# A helical minibinder on the strand surface of a cupin domain

The binder covers a surface of β-strands on a cupin type-2 domain-containing protein from Mesangiospermae. Aliphatic and aromatic side chains lie alongside charged ones on this surface, and two helices of the 64-residue minibinder rest against it.

Target sequence: MPGGEKRIVRESPTSAYVRFKAGSVEPAHHHTFGHDLVVIKGKKKVWNLTKKESYGLVDGDFLFTPAGDVHRVKYLEDTEFFIRWDGHWDILLDEDLETARNAIDAELGVVDSEKRGGL

Starting binder sequence: QSLPMEFLPILLEIFKKAMKRGNPEQNRGLFNFIRRFANDIFRYGDITRKEYEEGMAELFRLAQ

Folding the sequences together gives this model.
């Protein structure tokens, strides 16, 4: 994923230490296996589009995402987290990056919505 | 120290802090996450039995 770095700790079941820079976006995607994560430091928002829920995660927060659930992510700060899949990791994209950025910006109101009225 | 042993203590410290916050659902999720990670790295030979047993003893102690 753009803006991300990964240090594989175990290959299968996969576990990894992951970092993303502030502003990074993961387009909606799913995995063959479910995964758990814990935020070591930082801030990220996760949208589970399958469940129609969203989660704000900061230092020490835990999240499980079931196999097949479609989710989108925005990193609001530089973020480090540890993640484990129930099997091998993969990424099955459901959305392109530009669509994801536009959807996030529309929801959060941070880009282009800053046009001053009538200009 | 092996890469898995670099992260197991970090995860245990996070769990220690989480137990003080008192969110049962988060704590249950973290407990199971750490236990599964430790089981993986032990079963596949990434850590010794002694390292595994010490890690599990600490996990269960923190869960008290």

All structures and effects on binding described here come from computational prediction, not from laboratory tests. Each design makes changes to the binder and is compared with the parent sequence, meaning the best design so far.

## The two helices on the strands

F7M replaces a helix 1 phenylalanine that lies against target Val9, Tyr17 and Phe82. Relative to the starting sequence, predicted binding improves, and the change is kept. Met7 retains Tyr17 and Phe82, although binder Glu6 loses its salt bridge to target Arg7. A flexible side chain may fit better between the two rings.

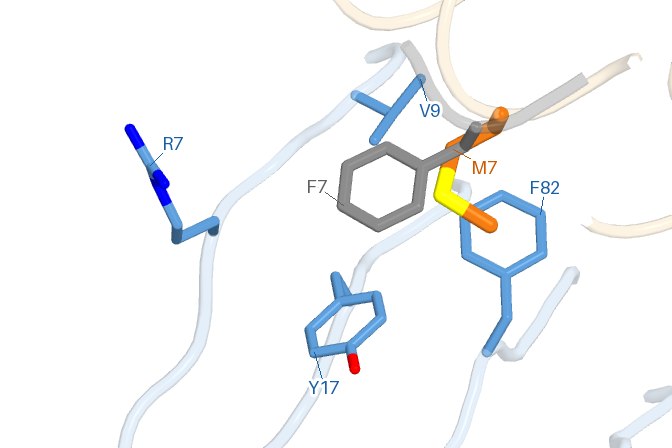
F7M beside target Arg7, Val9, Tyr17 and Phe82, with the old side chain gray, the new one orange and target residues blue. Dashes in these pictures mark polar contacts in a single prediction; the discussion ignores those that don't recur across predictions.

L30W/D40V alters helix 2, where Leu30 contacts target Val38 and Phe62, and Asp40 touches target Pro13 and pairs with Arg84. Predicted affinity is far lower than the parent's. Trp30 trades Phe62 for a hydrogen bond to the target Gly60 backbone, and Val40 cannot form the salt bridge. Either loss could be responsible.

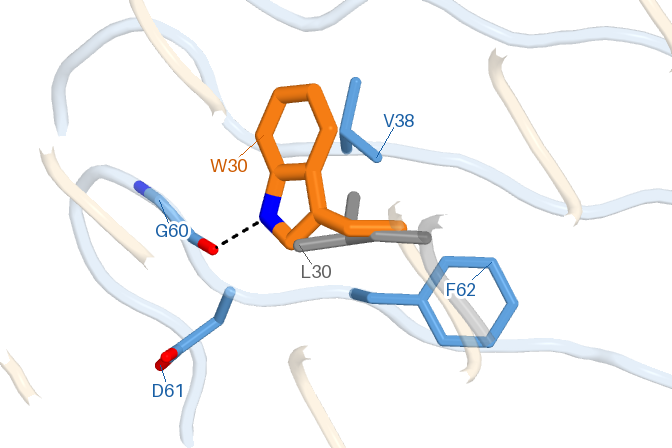
L30W with target Val38, Gly60, Asp61 and Phe62.

L3F/F33V changes Leu3, which rests on target Val9, and Phe33, which spans target Asp36, Leu37, Val38, Phe62, Phe82 and Arg84. Computed affinity increases, and this design becomes the parent sequence. Phe3 adds target Arg7, Ile8 and Tyr17, while Val33 keeps Asp36, Phe62 and Arg84. Helix 1 gains contacts with target Val38 and Ile40, suggesting closer seating, but neither change can be credited alone.

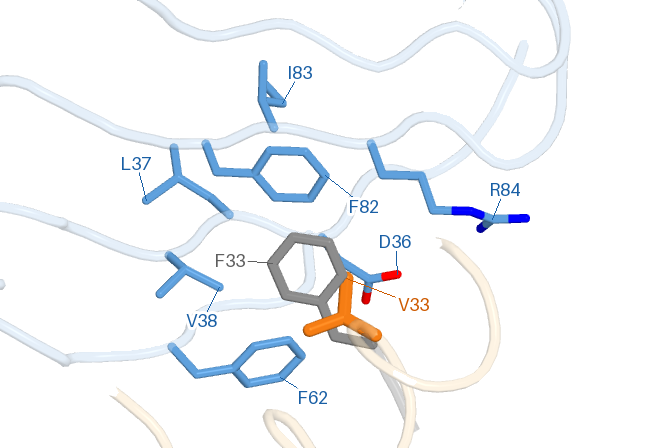
F33V among target Asp36, Val38, Phe62, Phe82 and Arg84.

M19R changes a helix 1 residue with no lasting target contact. The variant is predicted to bind about as well as the parent, which stays. Arg19 also makes no stable contact, which probably explains the tolerance.

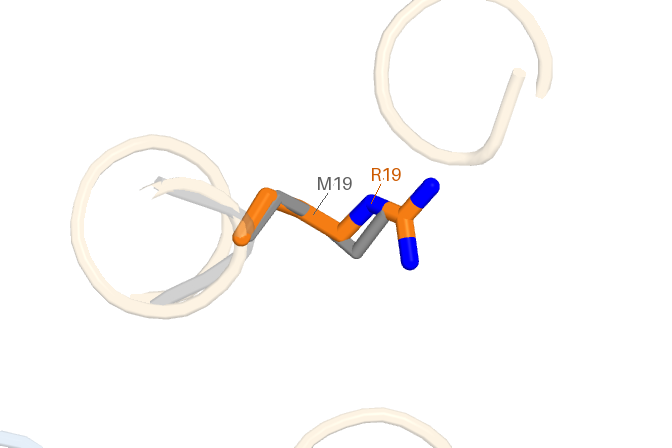
M19R, with no target residue near enough to draw.

F3L/R36D replaces Phe3, on target Arg7, Ile8, Val9 and Tyr17, and Arg36, against target Arg84. The model indicates essentially unaltered binding. Leu3 keeps Arg7 and Val9. The new aspartate still touches Arg84 but lies near the like charge of target Asp36, at no evident net cost.

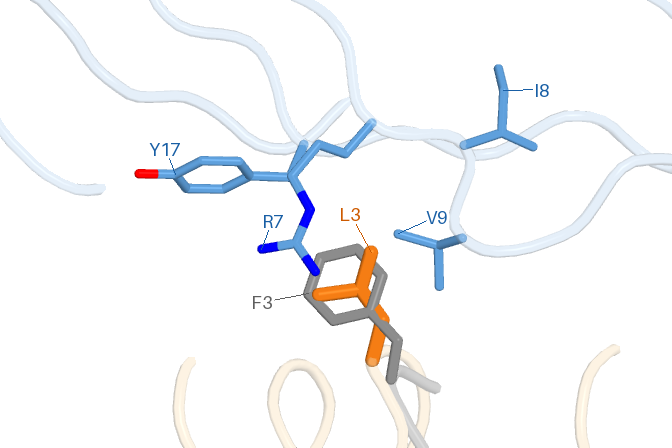
F3L beside target Arg7, Ile8, Val9 and Tyr17.

F3I removes the same ring from target Arg7, Ile8, Val9 and Tyr17. Expected affinity is about the same. Ile3 touches only Val9, so the ring's wider reach appears to add little.

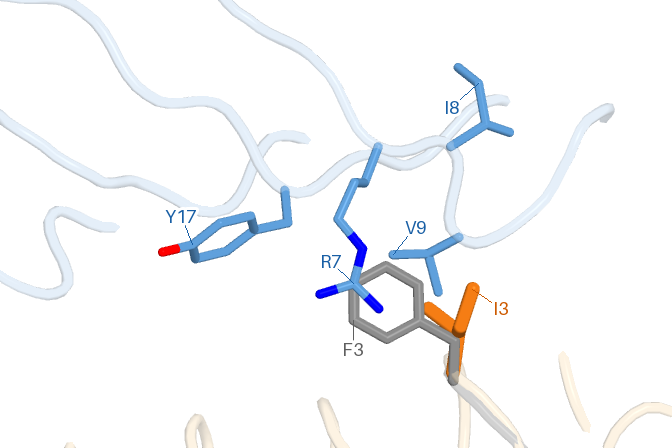
F3I beside target Arg7, Ile8, Val9 and Tyr17.

## Around target Phe62, Phe82 and Arg84

In Q26I/L30Y, the original Gln26 lies against target Phe62 and hydrogen bonds to its backbone, while Leu30 contacts target Val38 and Phe62. Relative to the parent, modelled binding deteriorates sharply. Ile26 only grazes the target and has no side-chain group for that bond, and Tyr30 exchanges Phe62 for target Gly60. Loss of the hold on Phe62 is a plausible cause, to which both changes could contribute.

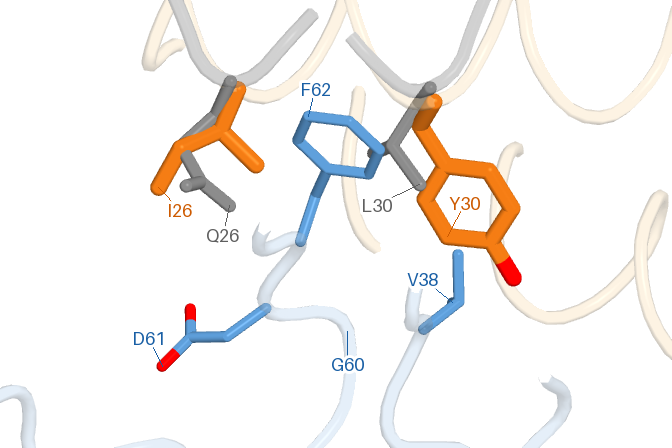
Q26I/L30Y with target Val38, Gly60, Asp61 and Phe62.

E13A/R36D changes Glu13, which has no regular target partner, and Arg36, which leans on target Arg84. Predicted affinity is similar to the parent's. Ala13 stays out of contact and the aspartate still meets Arg84, suggesting that neither original charge is essential.

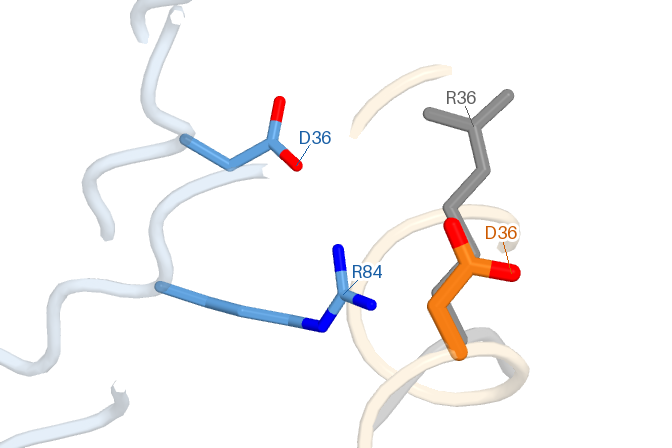
R36D near target Asp36 and Arg84.

V33Y/R36D replaces Val33, on target Asp36, Phe62 and Arg84, together with Arg36, also on Arg84. Computed affinity decreases greatly. The binder cannot be placed reliably, so no contacts are available to explain the result. Because R36D is tolerated in other designs, suspicion falls on Tyr33, whose bulk and hydroxyl may be hard to accommodate.

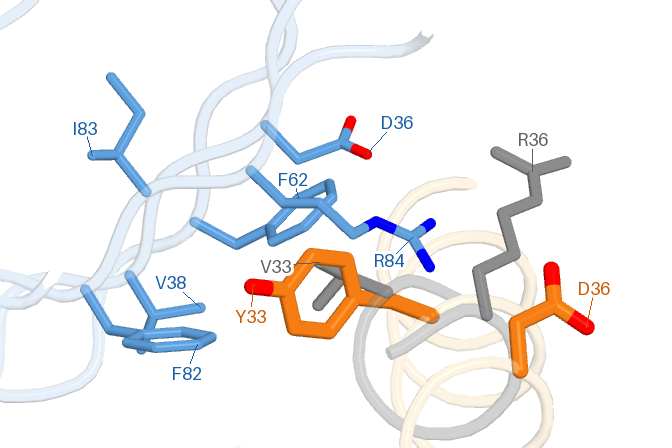
V33Y/R36D with target Asp36, Val38, Phe62, Phe82 and Arg84.

M7Y replaces the methionine that contacts target Phe82 in the parent. The variant is predicted to be a weaker binder. Tyr7 lies on target Val9 and Tyr17 instead, and binder Phe3 loses Tyr17. Together with the earlier phenylalanine, this suggests that a rigid ring suits the position less well than methionine.

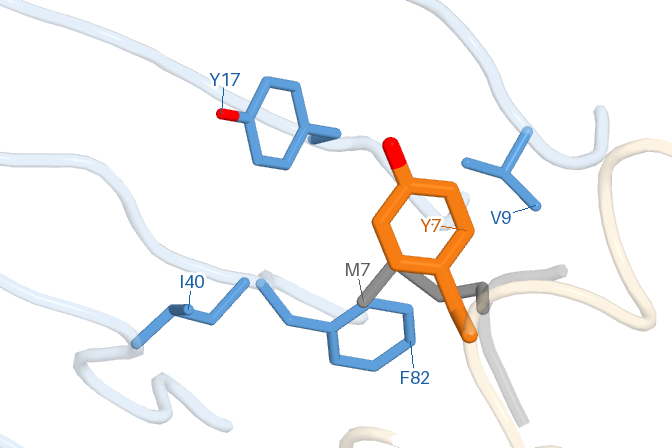
M7Y among target Val9, Tyr17, Ile40 and Phe82.

Q26H changes the glutamine that hydrogen bonds to the target Phe62 backbone. The model indicates impaired binding. His26 bonds to the backbones of target Gly60 and Phe62 and also touches Asp61, so the contacts do not explain the decline. Additional hydrogen bonds need not mean a better design.

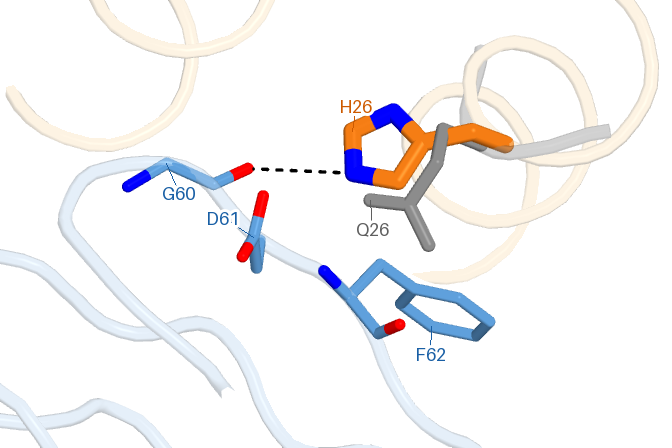
Q26H beside target Gly60, Asp61 and Phe62.

## Target Val38, Ile40 and the surrounding strands

I14V/V33L shortens Ile14, which covers target Val38, Ile40 and Gly60, and lengthens Val33, on target Asp36, Phe62 and Arg84. Expected affinity is effectively unaltered. Val14 keeps only Ile40, whereas Leu33 adds target Leu37, Val38 and Phe82, and binder Arg21 gains polar contacts with target Asp59 and Asp61. Gains and losses may cancel, or both may be small.

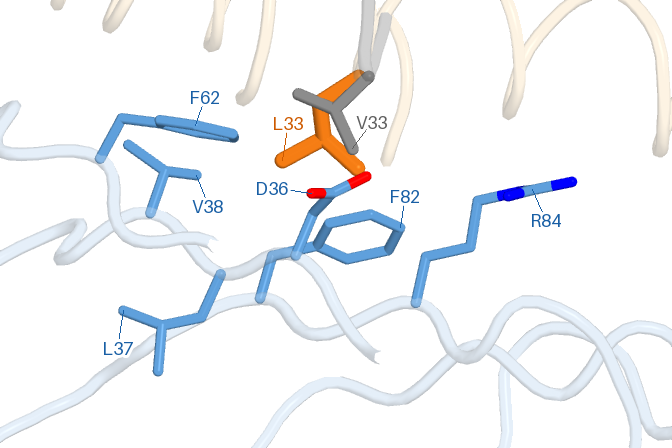
V33L among target Asp36, Leu37, Val38, Phe62, Phe82 and Arg84.

V33L/R36D changes the same valine and Arg36, its neighbor on target Arg84. Relative to the parent, predicted binding is essentially unchanged. Leu33 again reaches target Val38 and Phe82, but helix 1 loses contacts with Val38 and Ile40. The new aspartate forms a salt bridge with Arg84 while sitting near target Asp36. The larger residue at 33 seems to redistribute packing without improving it.

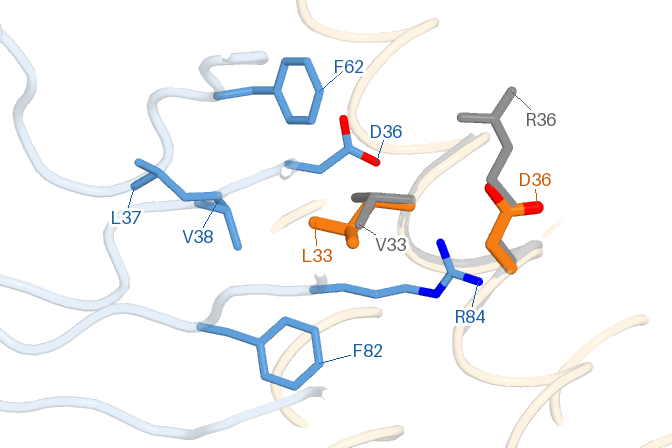
V33L/R36D with target Asp36, Val38, Phe62, Phe82 and Arg84.

L30V shortens the leucine that bridges target Val38 and Phe62. Predicted affinity is lower than the parent's. Val30 reaches only Val38, and new helix 1 contacts with target Asp59 apparently do not compensate. Tryptophan, tyrosine and valine at this position all lose Phe62, which suggests that leucine's shape matters.

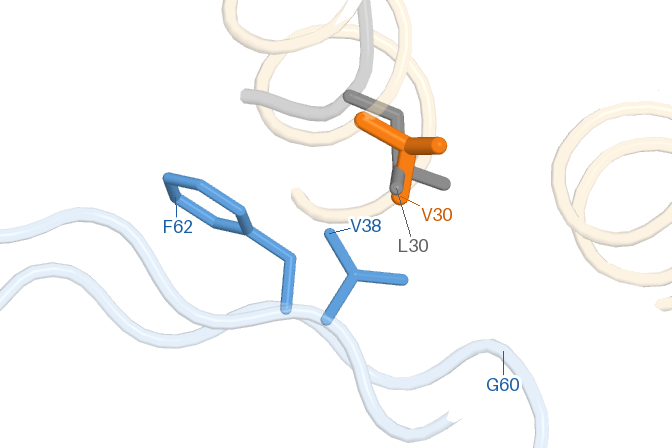
L30V beside target Val38, Gly60 and Phe62.

F3I/D46E changes Phe3, on target Arg7 through Val9 and Tyr17, and the loop residue Asp46, paired with target Arg10. Computed affinity roughly matches the parent's. Ile3 touches Arg7 and Val9, and Glu46 preserves the salt bridge, so either acid appears to serve.

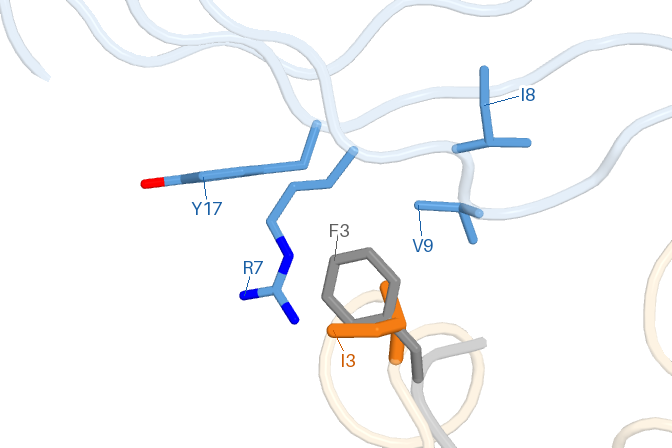
F3I with target Arg7, Ile8, Val9 and Tyr17.

L11T replaces a helix 1 leucine seated on target Val38 and Phe82. The variant is expected to bind more weakly. Thr11 keeps only Phe82, and a short, polar side chain probably covers this hydrophobic patch poorly.

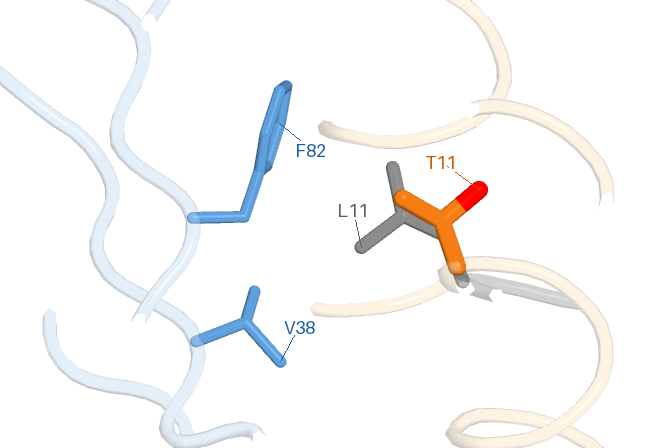
L11T beside target Val38 and Phe82.

I14R changes the isoleucine lying across target Val38, Ile40 and Gly60. The model reports impaired binding. Arg14 retains only Ile40. Valine loses the same contacts in a design with no net penalty, so the cause may be the charge placed against a nonpolar surface, although valine is accompanied there by V33L.

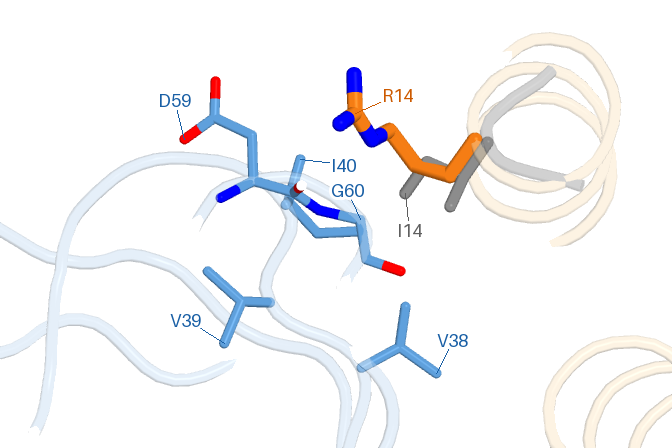
I14R with target Val38, Ile40, Asp59 and Gly60.

## The target strand from Arg7 to Arg10

F3D/Y44D replaces Phe3, on target Arg7, Ile8, Val9 and Tyr17, and Tyr44, against target Arg10. Predicted affinity is about unaltered. Asp3 has no persistent contact, while binder Asp44 and Asp40 take over from Asp46 in pairing with Arg10. These salt bridges may offset the lost packing, or that packing may matter little.

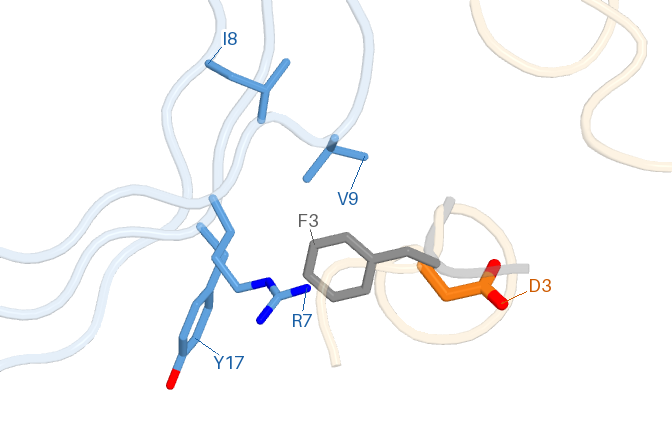
F3D beside target Arg7, Ile8, Val9 and Tyr17.

F3L/P9L changes the same Phe3 along with Pro9, a helix 1 residue with no sustained target contact. Relative to the parent, predicted binding improves, and both changes are kept. Leu3 touches target Arg7 and Val9, while Leu9 remains off the interface, so the contacts do not account for the gain. Replacing proline may stabilize the helix, but P9L is never examined alone.

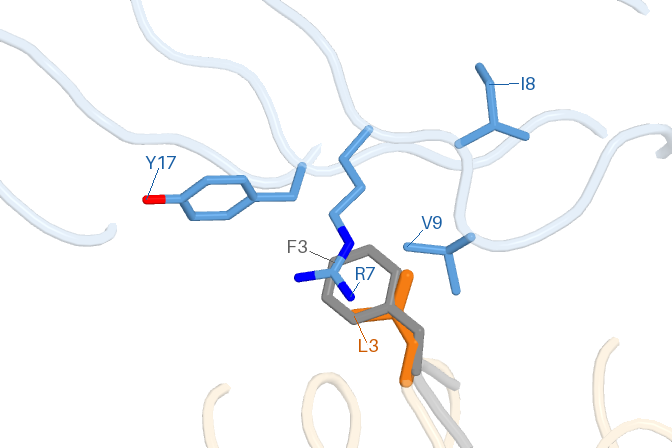
F3L with target Arg7, Ile8, Val9 and Tyr17.

## The whole interface

The best design overall has this sequence: QSLPMEMLLILLEIFKKAMKRGNPEQNRGLFNVIRRFANDIFRYGDITRKEYEEGMAELFRLAQ

It differs from the start by F7M/P9L/F33V, with position 3 back at leucine. Its predicted binding is far better than that of the starting design, and its interface is modelled with confidence.

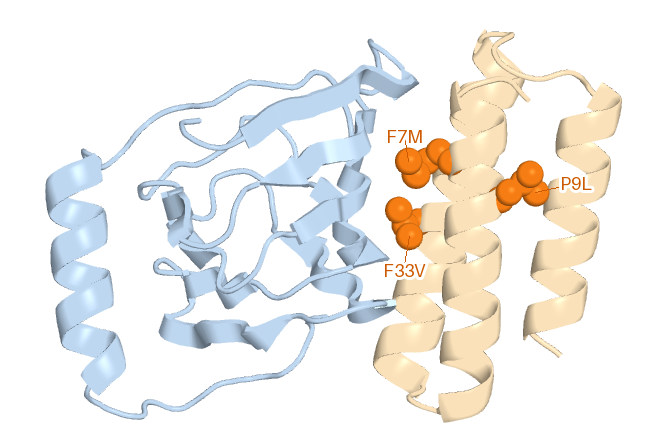
The final complex, with the target pale blue, the binder pale orange and the side chains of F7M/P9L/F33V as orange spheres.

The predictions favor medium-sized, nonpolar side chains over target Val38, Ile40, Phe62 and Phe82. Binder Leu11, Ile14 and Leu30 carry this core, with flexible Met7 against target Tyr17 and Phe82, and valine or leucine at position 33. Binder Gln26 is preferred for bonding to the target Phe62 backbone. Binder Pro4, Ile10 and Phe37 also make contact but are never varied.

At the margins, the favored design keeps binder Asp40 opposite target Arg84 and an acid near target Arg10, while binder positions 3, 13, 19 and 36 accept quite different residues. The predictions disfavor aromatic rings at 7, a short polar residue at 11, arginine at 14, histidine at 26 and valine at 30. On the less direct evidence of paired changes, they also argue against large rings at 30, tyrosine at 33, and nonpolar replacements for Gln26 and Asp40.